# Side-chain swaps in a nanobody against a BON domain-containing protein

The target is a BON domain-containing protein from Hyphomicrobium.

Target sequence: MPLPMVRRWAIYRVNGEVFVQVGAQPSQGLAATEALRMASASGATHHIVEQIISRRAAIEQYARLQAMHL

Starting nanobody, numbered sequentially rather than by an antibody scheme: QVQLVESGGGLVQPGGSLRLSCAASGFTVSTYTFAWFRQAPGKEREGVSWLWPSGISMTYVDSVKDRFTISRHNANNTVYLQMNMLKPEDTAIYYCAALRFNPEIELVFRLSYWGQGTQVTVSS

Predicted structure:
């Protein structure tokens, strides 16, 4: 059986040649709003990227993103 | 062995157009993130446009939005940058860059493969 897949919009912060995922949202509009907030707060460019990934990977990445904010 | 070769640079008048090509060899382009970077004299190299692995998402730096279009042509394993309404401030060496990227594993990545660059000069 195919693995469950989810669509989300990842937010990448650009630091020169390095890209760091700093969040993800379930809709393009939510991602755009958050990316604007992050760009304003940091002064860095942010990109919104549509992703289709497994539900397991999405859950694991969310946990990793929360840990990075500690 | 991954190789990227840029071509299509040259001298063009303000308001003109150029199409840059990035011919890729040694891999299938559908699983790679591609980017165009440029470096003007005396400035740091800056990102211009990105084509993400899904093939659906394309992003641009604000200064080129609505003037530049990045695209992928799988049949000839080539990525393009269509540059319209060129301005003198677009004058730079343009570099193609790529990375195999797995969004299920990686939160941080760096573009690992770079071409040698192609000169674009926008001048009267």
């Amino acid at each position: 059986m195919p693995l469950p897949m989810v669509r989300r919009w990842a937010i990448y912060r650009v630091n020169g040649e390095v890209f760091v995922q700093v969040g993800a949202q379930p809709s393009q509009g939510l991602a755009a709003t958050e990316a604007l907030r992050m760009a304003s707060a940091s002064g860095a460019t942010h990109h919104i990227v549509e992703q289709i990934i497994s539900r397991r990977a999405a859950i694991e990445q969310y946990a990793r993103l929360q840990a990075m904010h500690l | 062995q991954v190789q990227l070769v840029e071509s299509g640079g040259g001298l063009v008048q303000p308001g003109g157009s150029l199409r840059l090509s990035c011919a890729a060899s040694g891999f299938t382009v559908s699983t790679y993130t591609f980017a165009w970077f440029r470096q003007a004299p005396g400035k740091e190299r800056e990102g211009v446009s990105w084509l993400w692995p899904s093939g659906i998402s394309m992003t641009y730096v604000d200064s080129v939005k609505d003037r530049f279009t990045i695209s992928r042509h799988n049949a000839n394993n080539t990525v393009y940058l269509q540059m319209n309404m060129l301005k003198p401030e677009d004058t730079a060496i343009y570099y193609c860059a790529a990375l195999r990227f797995n969004p299920e594993i990686e939160l941080v990545f760096r573009l690992s493969y770079w071409g040698q660059g192609t000169q674009v000069t926008v001048s009267s």

All structures and binding effects here are computed, not measured.

## CDR2 and the CDR3 strand

Problem: W50N replaces a CDR2 tryptophan lying against target Phe19 and His47. L107N replaces a CDR3 leucine touching target Gln21, Gln61 and Arg64. Would this variant outcompete the starting design?

Solution: No, it is predicted to lose, and no reliable binding pose emerges. Both swaps remove nonpolar surface, so either could be responsible.

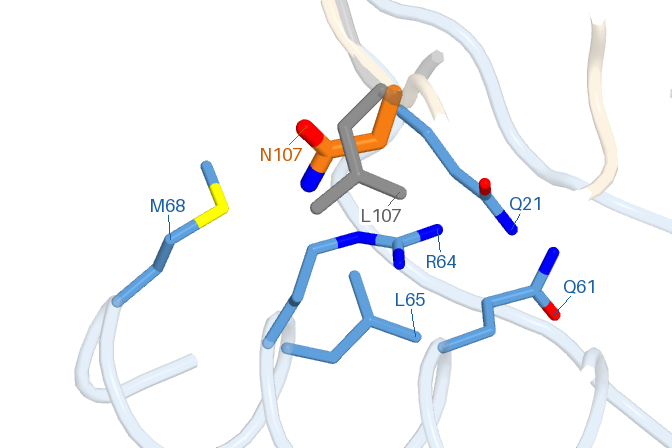
L107N beside target Gln21, Gln61, Arg64 and Leu65, with the old side chain gray, the new one orange and target residues blue. These views use one predicted model apiece and draw its polar contacts as dashes; the discussion ignores those that don't recur across predictions.

Problem: L111E changes a CDR3 leucine that touches target Phe19 and pairs backbones with target Glu17. Is this a downgrade?

Solution: Yes, a predicted downgrade, with the pose uncertain. A negative charge probably suits neither the aromatic ring nor the acidic neighbour.

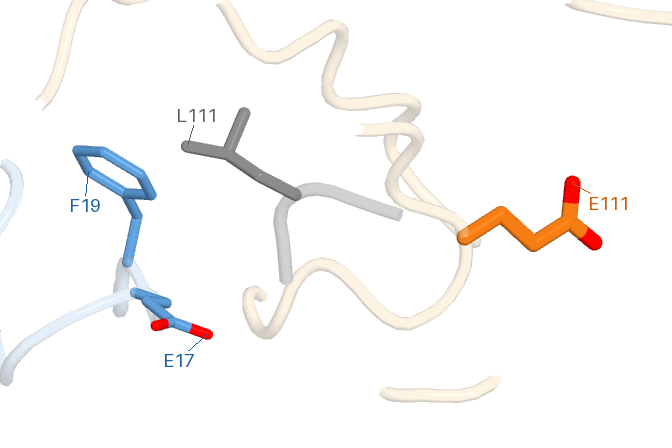
L111E, overlaid on the earlier pose, with target Glu17 and Phe19.

Problem: F101A and F109S remove two CDR3 rings contacting target Tyr12. Phe109 also meets target Phe19 through both side chain and backbone. True or false: affinity would rise.

Solution: False; predicted affinity falls, and the model finds no dependable pose. Lost aromatic contact is a plausible cause, though the swaps are not separated.

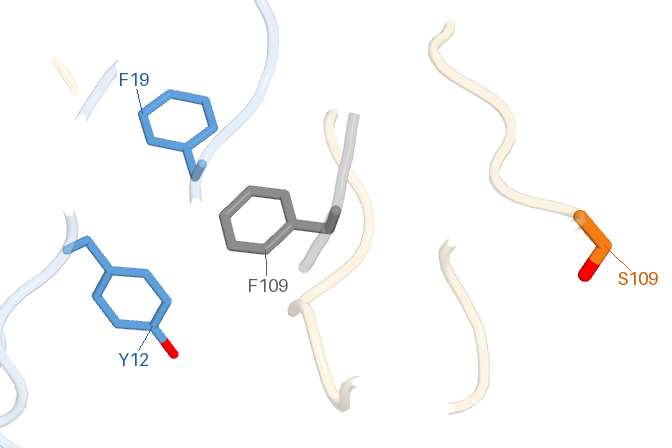
F109S, overlaid on the earlier pose, with target Tyr12 and Phe19.

Problem: Were the binder to carry L111F, replacing the leucine beside target Glu17 and Phe19, how would it fare?

Solution: Likely far better, and this becomes the best design so far. Phe111 keeps the backbone bond and lies against both target residues. Binder Leu99 and Phe101 now reach Phe19 as Trp50 leaves it. The larger ring seems to complete a hydrophobic cluster there.

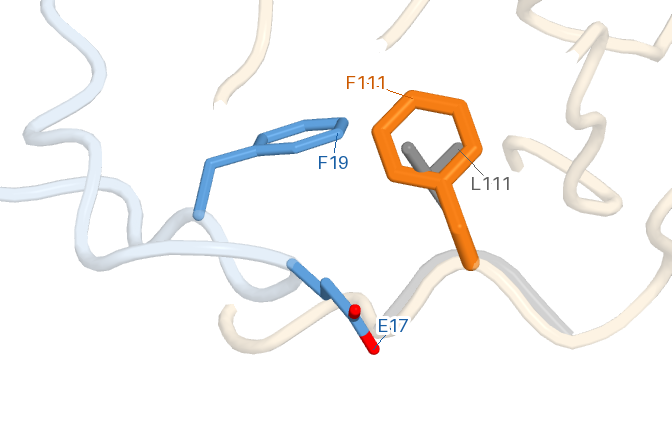
L111F with target Glu17 and Phe19.

## Around target Val49 and Phe19

Problem: S57Y enlarges a CDR2 serine that only grazes target Val49 and Glu50. Would it outcompete the best design so far?

Solution: No, it would plausibly lose. Tyr57 gains contact with Val49, but binder Pro103 loses target Gln51. The bulky ring may nudge the binder out of place.

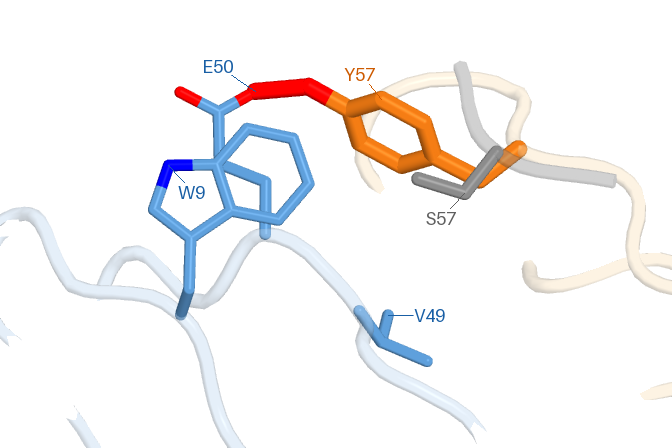
S57Y with target Trp9, Val49 and Glu50.

Problem: L99V shortens a CDR3 leucine touching target Phe19, while F111L removes the ring against target Glu17 and Phe19. Should this count as a downgrade?

Solution: Yes, a large one in the prediction. Val99 has no lasting target contact, and Leu111 loses the side-chain contact with Glu17. Undoing the earlier gain at 111 could explain this without blaming valine.

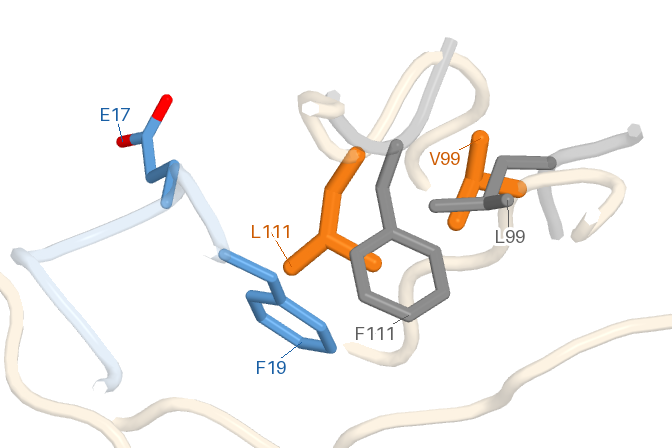
F111L and L99V with target Glu17 and Phe19.

Problem: F101V and F109Y alter two CDR3 rings, each touching target Tyr12 and Phe19. True or false: together they would boost affinity.

Solution: True, predicted affinity rises, and both swaps are carried forward. Val101 only brushes those residues, while Tyr109 keeps its backbone bond and contact with Phe19 but leaves Tyr12. The contacts do not explain the gain, and neither swap can claim it alone.

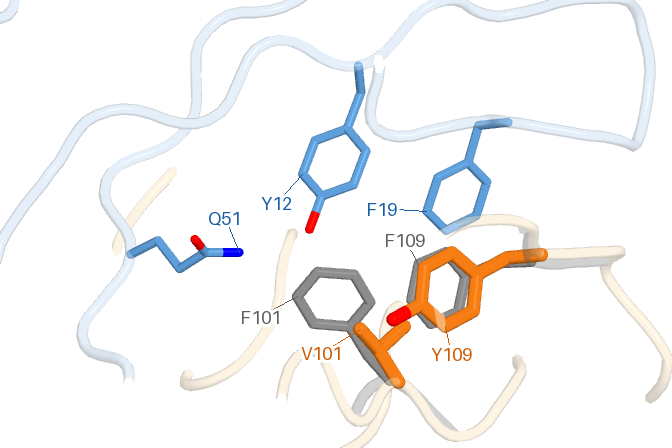
F109Y and F101V with target Tyr12, Phe19 and Gln51.

Problem: With T59Q, replacing a CDR2 threonine that rests against target His47, how would the binder fare?

Solution: Likely on par, so threonine stays. Gln59 also touches His47, and binder Tyr109 reaches target Tyr12. Either neutral polar side chain appears acceptable.

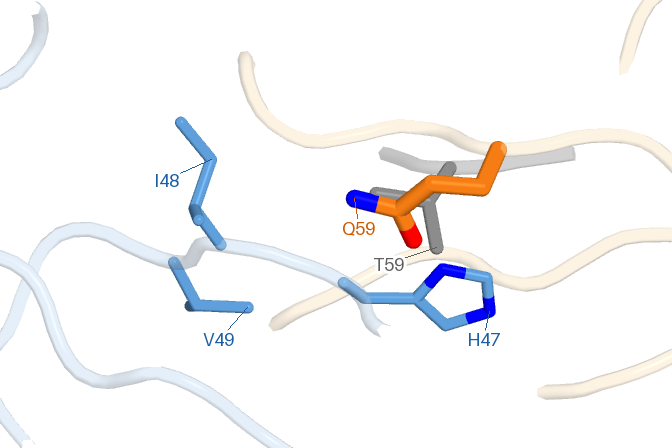
T59Q with target His47, Ile48 and Val49.

Problem: Y109K replaces the binder tyrosine that lies against target Phe19 and bonds to its backbone. Would this variant outcompete the best design so far?

Solution: No, it is expected to lose badly, with no trustworthy pose. A flexible, charged lysine probably cannot replace a flat ring in this hydrophobic cluster.

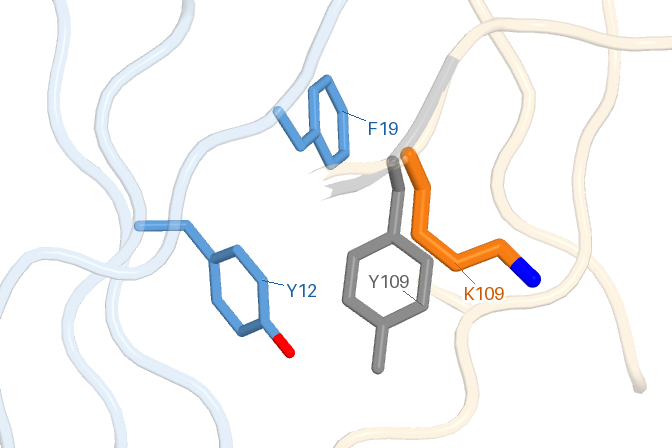
Y109K with target Tyr12 and Phe19.

Problem: W52Y shrinks a CDR2 tryptophan spanning target Tyr12, Phe19, His47 and Val49. E106K reverses a CDR3 charge in slight contact with target Gln61. Is this a downgrade?

Solution: Yes, a steep predicted downgrade. Tyr52 misses Tyr12, Lys106 skims target Arg64, and binder Glu104 loses a hydrogen bond to target Ser54. Reduced aromatic coverage, charge repulsion or both may be to blame.

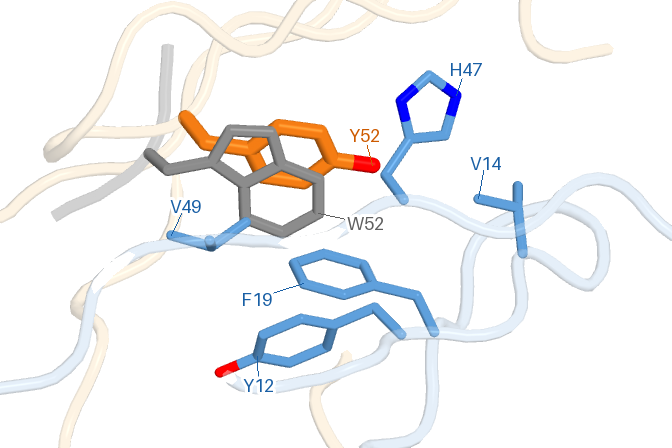
W52Y with target Tyr12, Val14, Phe19, His47 and Val49.

## The CDR3 loop and its CDR2 neighbours

Problem: L99P replaces the binder leucine against target Phe19, and I105T changes a CDR3 isoleucine that grazes target Arg64. True or false: affinity would improve.

Solution: False; computed affinity drops sharply. Thr105 makes a backbone hydrogen bond to Arg64 and CDR2 gains bonds to target Glu50. However, Pro99 leaves Phe19, and CDR3 loses its bonds to target Ser54 and Gln61. Proline may distort the loop, though its effect is not isolated.

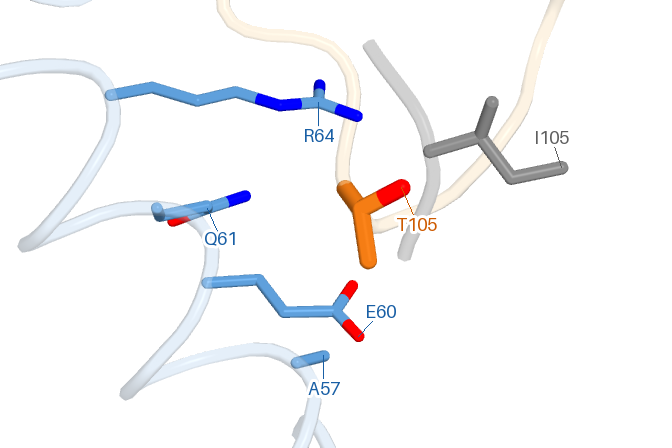
I105T with target Ala57, Glu60, Gln61 and Arg64.

Problem: How would the binder fare with S57A, trimming the serine that lightly touches target Val49 and Glu50?

Solution: Likely about the same, so serine stays. Ala57 just brushes target Ile48 and Val49, suggesting that the hydroxyl contributes little.

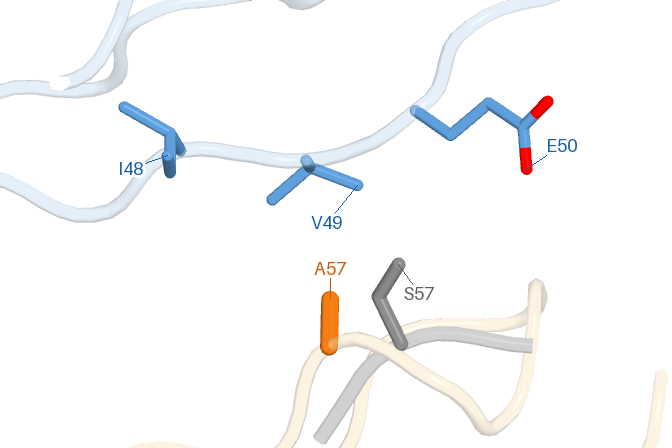
S57A with target Ile48, Val49 and Glu50.

Problem: P103L replaces a CDR3 proline whose backbone hydrogen-bonds to target Gln61. Would it outcompete the best design so far?

Solution: No, it would plausibly lose by a wide margin. Leu103 keeps that bond and touches target Gln51, but binder Glu104 loses all contact with target Ser54. Proline's rigidity probably holds its neighbour in position.

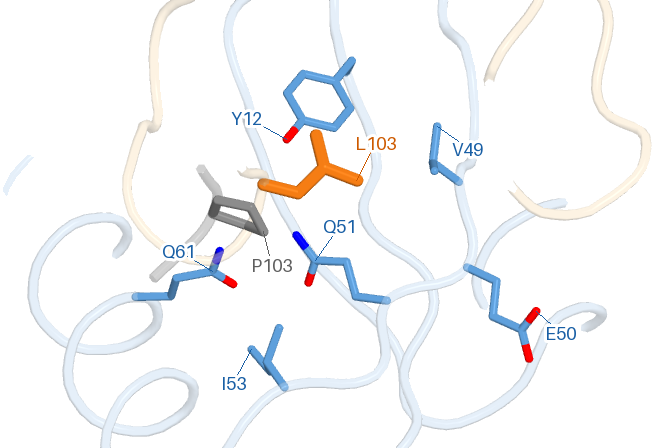
P103L with target Val49, Gln51, Ile53 and Gln61.

Problem: E104D shortens the CDR3 glutamate that hydrogen-bonds to target Ser54, including its backbone. Should this be considered a downgrade?

Solution: Yes, according to the prediction. Asp104 touches target Ala57 but loses the Ser54 bonds. The charge is unchanged, so reach appears to matter.

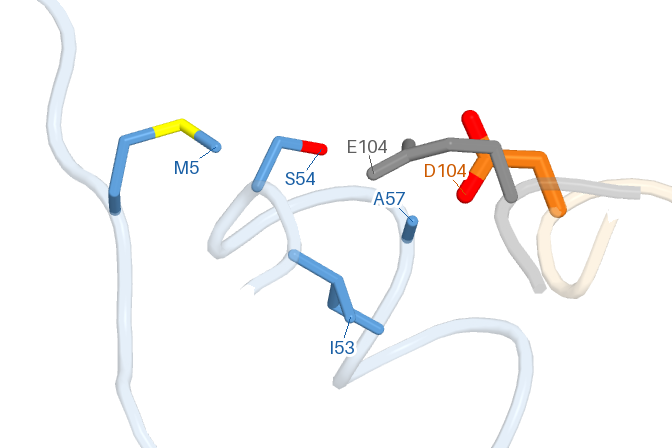
E104D with target Met5, Ile53, Ser54 and Ala57.

Problem: S54D changes the binder's own Ser54, a CDR2 residue with no lasting target contact. L99V shortens the leucine against target Phe19. True or false: affinity would go up.

Solution: True, modelled affinity rises, and both swaps are kept. Asp54 touches target Val49, and binder Trp52 gains target Val14 while Trp50 loses target His47. Val99 retains Phe19 this time, perhaps because Phe111 remains to support the cluster. The credit cannot be divided between the swaps.

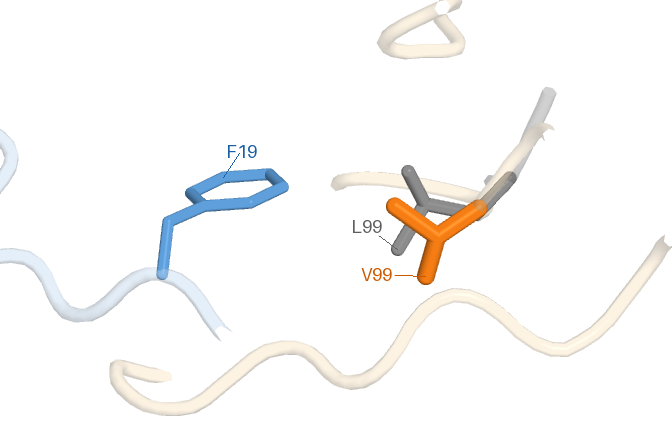
L99V with target Phe19.

Problem: S57E changes the binder serine now touching target His47, and Y109V removes the ring against target Phe19. How would this variant fare?

Solution: Likely far worse. Glu57 only skims target His47 and Ile48, and binder Trp52 and Asp54 lose their newly gained contacts. Val109 still touches Phe19 and keeps the backbone bond. Its smaller surface, or the added bulk and charge at 57, could account for the loss.

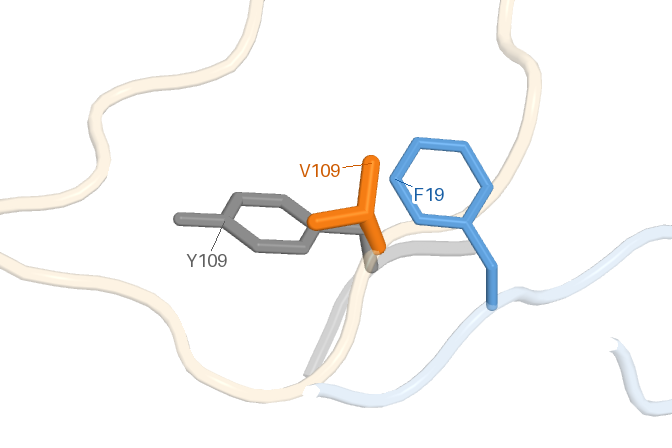
Y109V with target Phe19.

Problem: I105L changes the binder isoleucine whose backbone bonds to target Arg64. L107M changes the leucine against target Gln21, Gln61, Arg64 and Leu65. Would this outcompete the best design so far?

Solution: Plausibly not; they look evenly matched, and neither swap is kept. Leu105 loses the bond, while Met107 preserves the leucine's contacts. Similar hydrophobic side chains seem tolerated here.

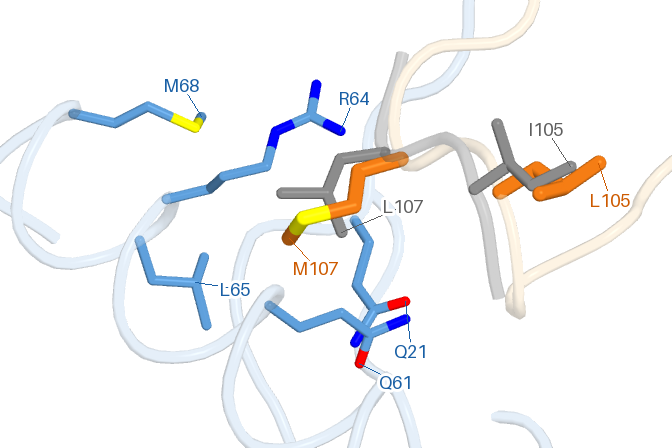
L107M and I105L with target Gln21, Gln61, Arg64 and Leu65.

## What the target wants

The best design overall carries S54D, L99V, F101V, F109Y and L111F, and is predicted to bind far better than the start.

Final sequence: QVQLVESGGGLVQPGGSLRLSCAASGFTVSTYTFAWFRQAPGKEREGVSWLWPDGISMTYVDSVKDRFTISRHNANNTVYLQMNMLKPEDTAIYYCAAVRVNPEIELVYRFSYWGQGTQVTVSS

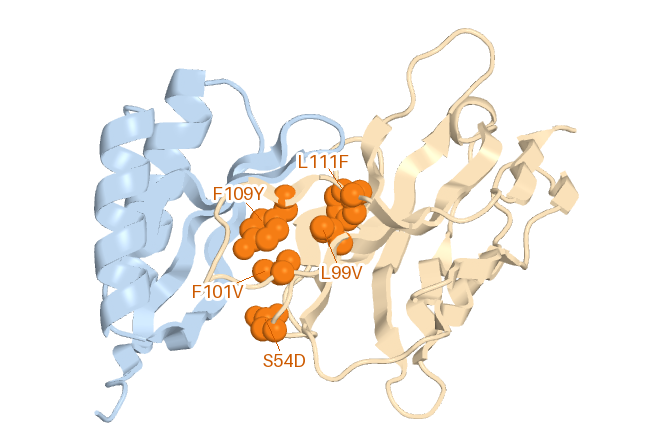
The final complex, with the target pale blue, the binder pale orange and changed side chains as orange spheres.

The predictions favor a CDR3 strand whose positions 107, 109 and 111 pair backbones with target Gln21, Phe19 and Glu17. Around target Phe19, they favor aromatic rings at binder 109 and 111, with Phe111 the clearest single gain. Valines at 99 and 101 fit alongside those rings.

Elsewhere on the binder, they favor rigid Pro103, a glutamate at 104 long enough to reach target Ser54, and leucine or methionine at 107 against the target helix. In CDR2, the best design keeps Trp50 and the broadly contacting Trp52, though neither was changed alone. Position 57 suits a small residue, and 59 accepts threonine or glutamine.

The predictions argue against charge at 109 or 111, bulk at 57, and swaps that pull Glu104 away from target Ser54, even when they add a contact elsewhere.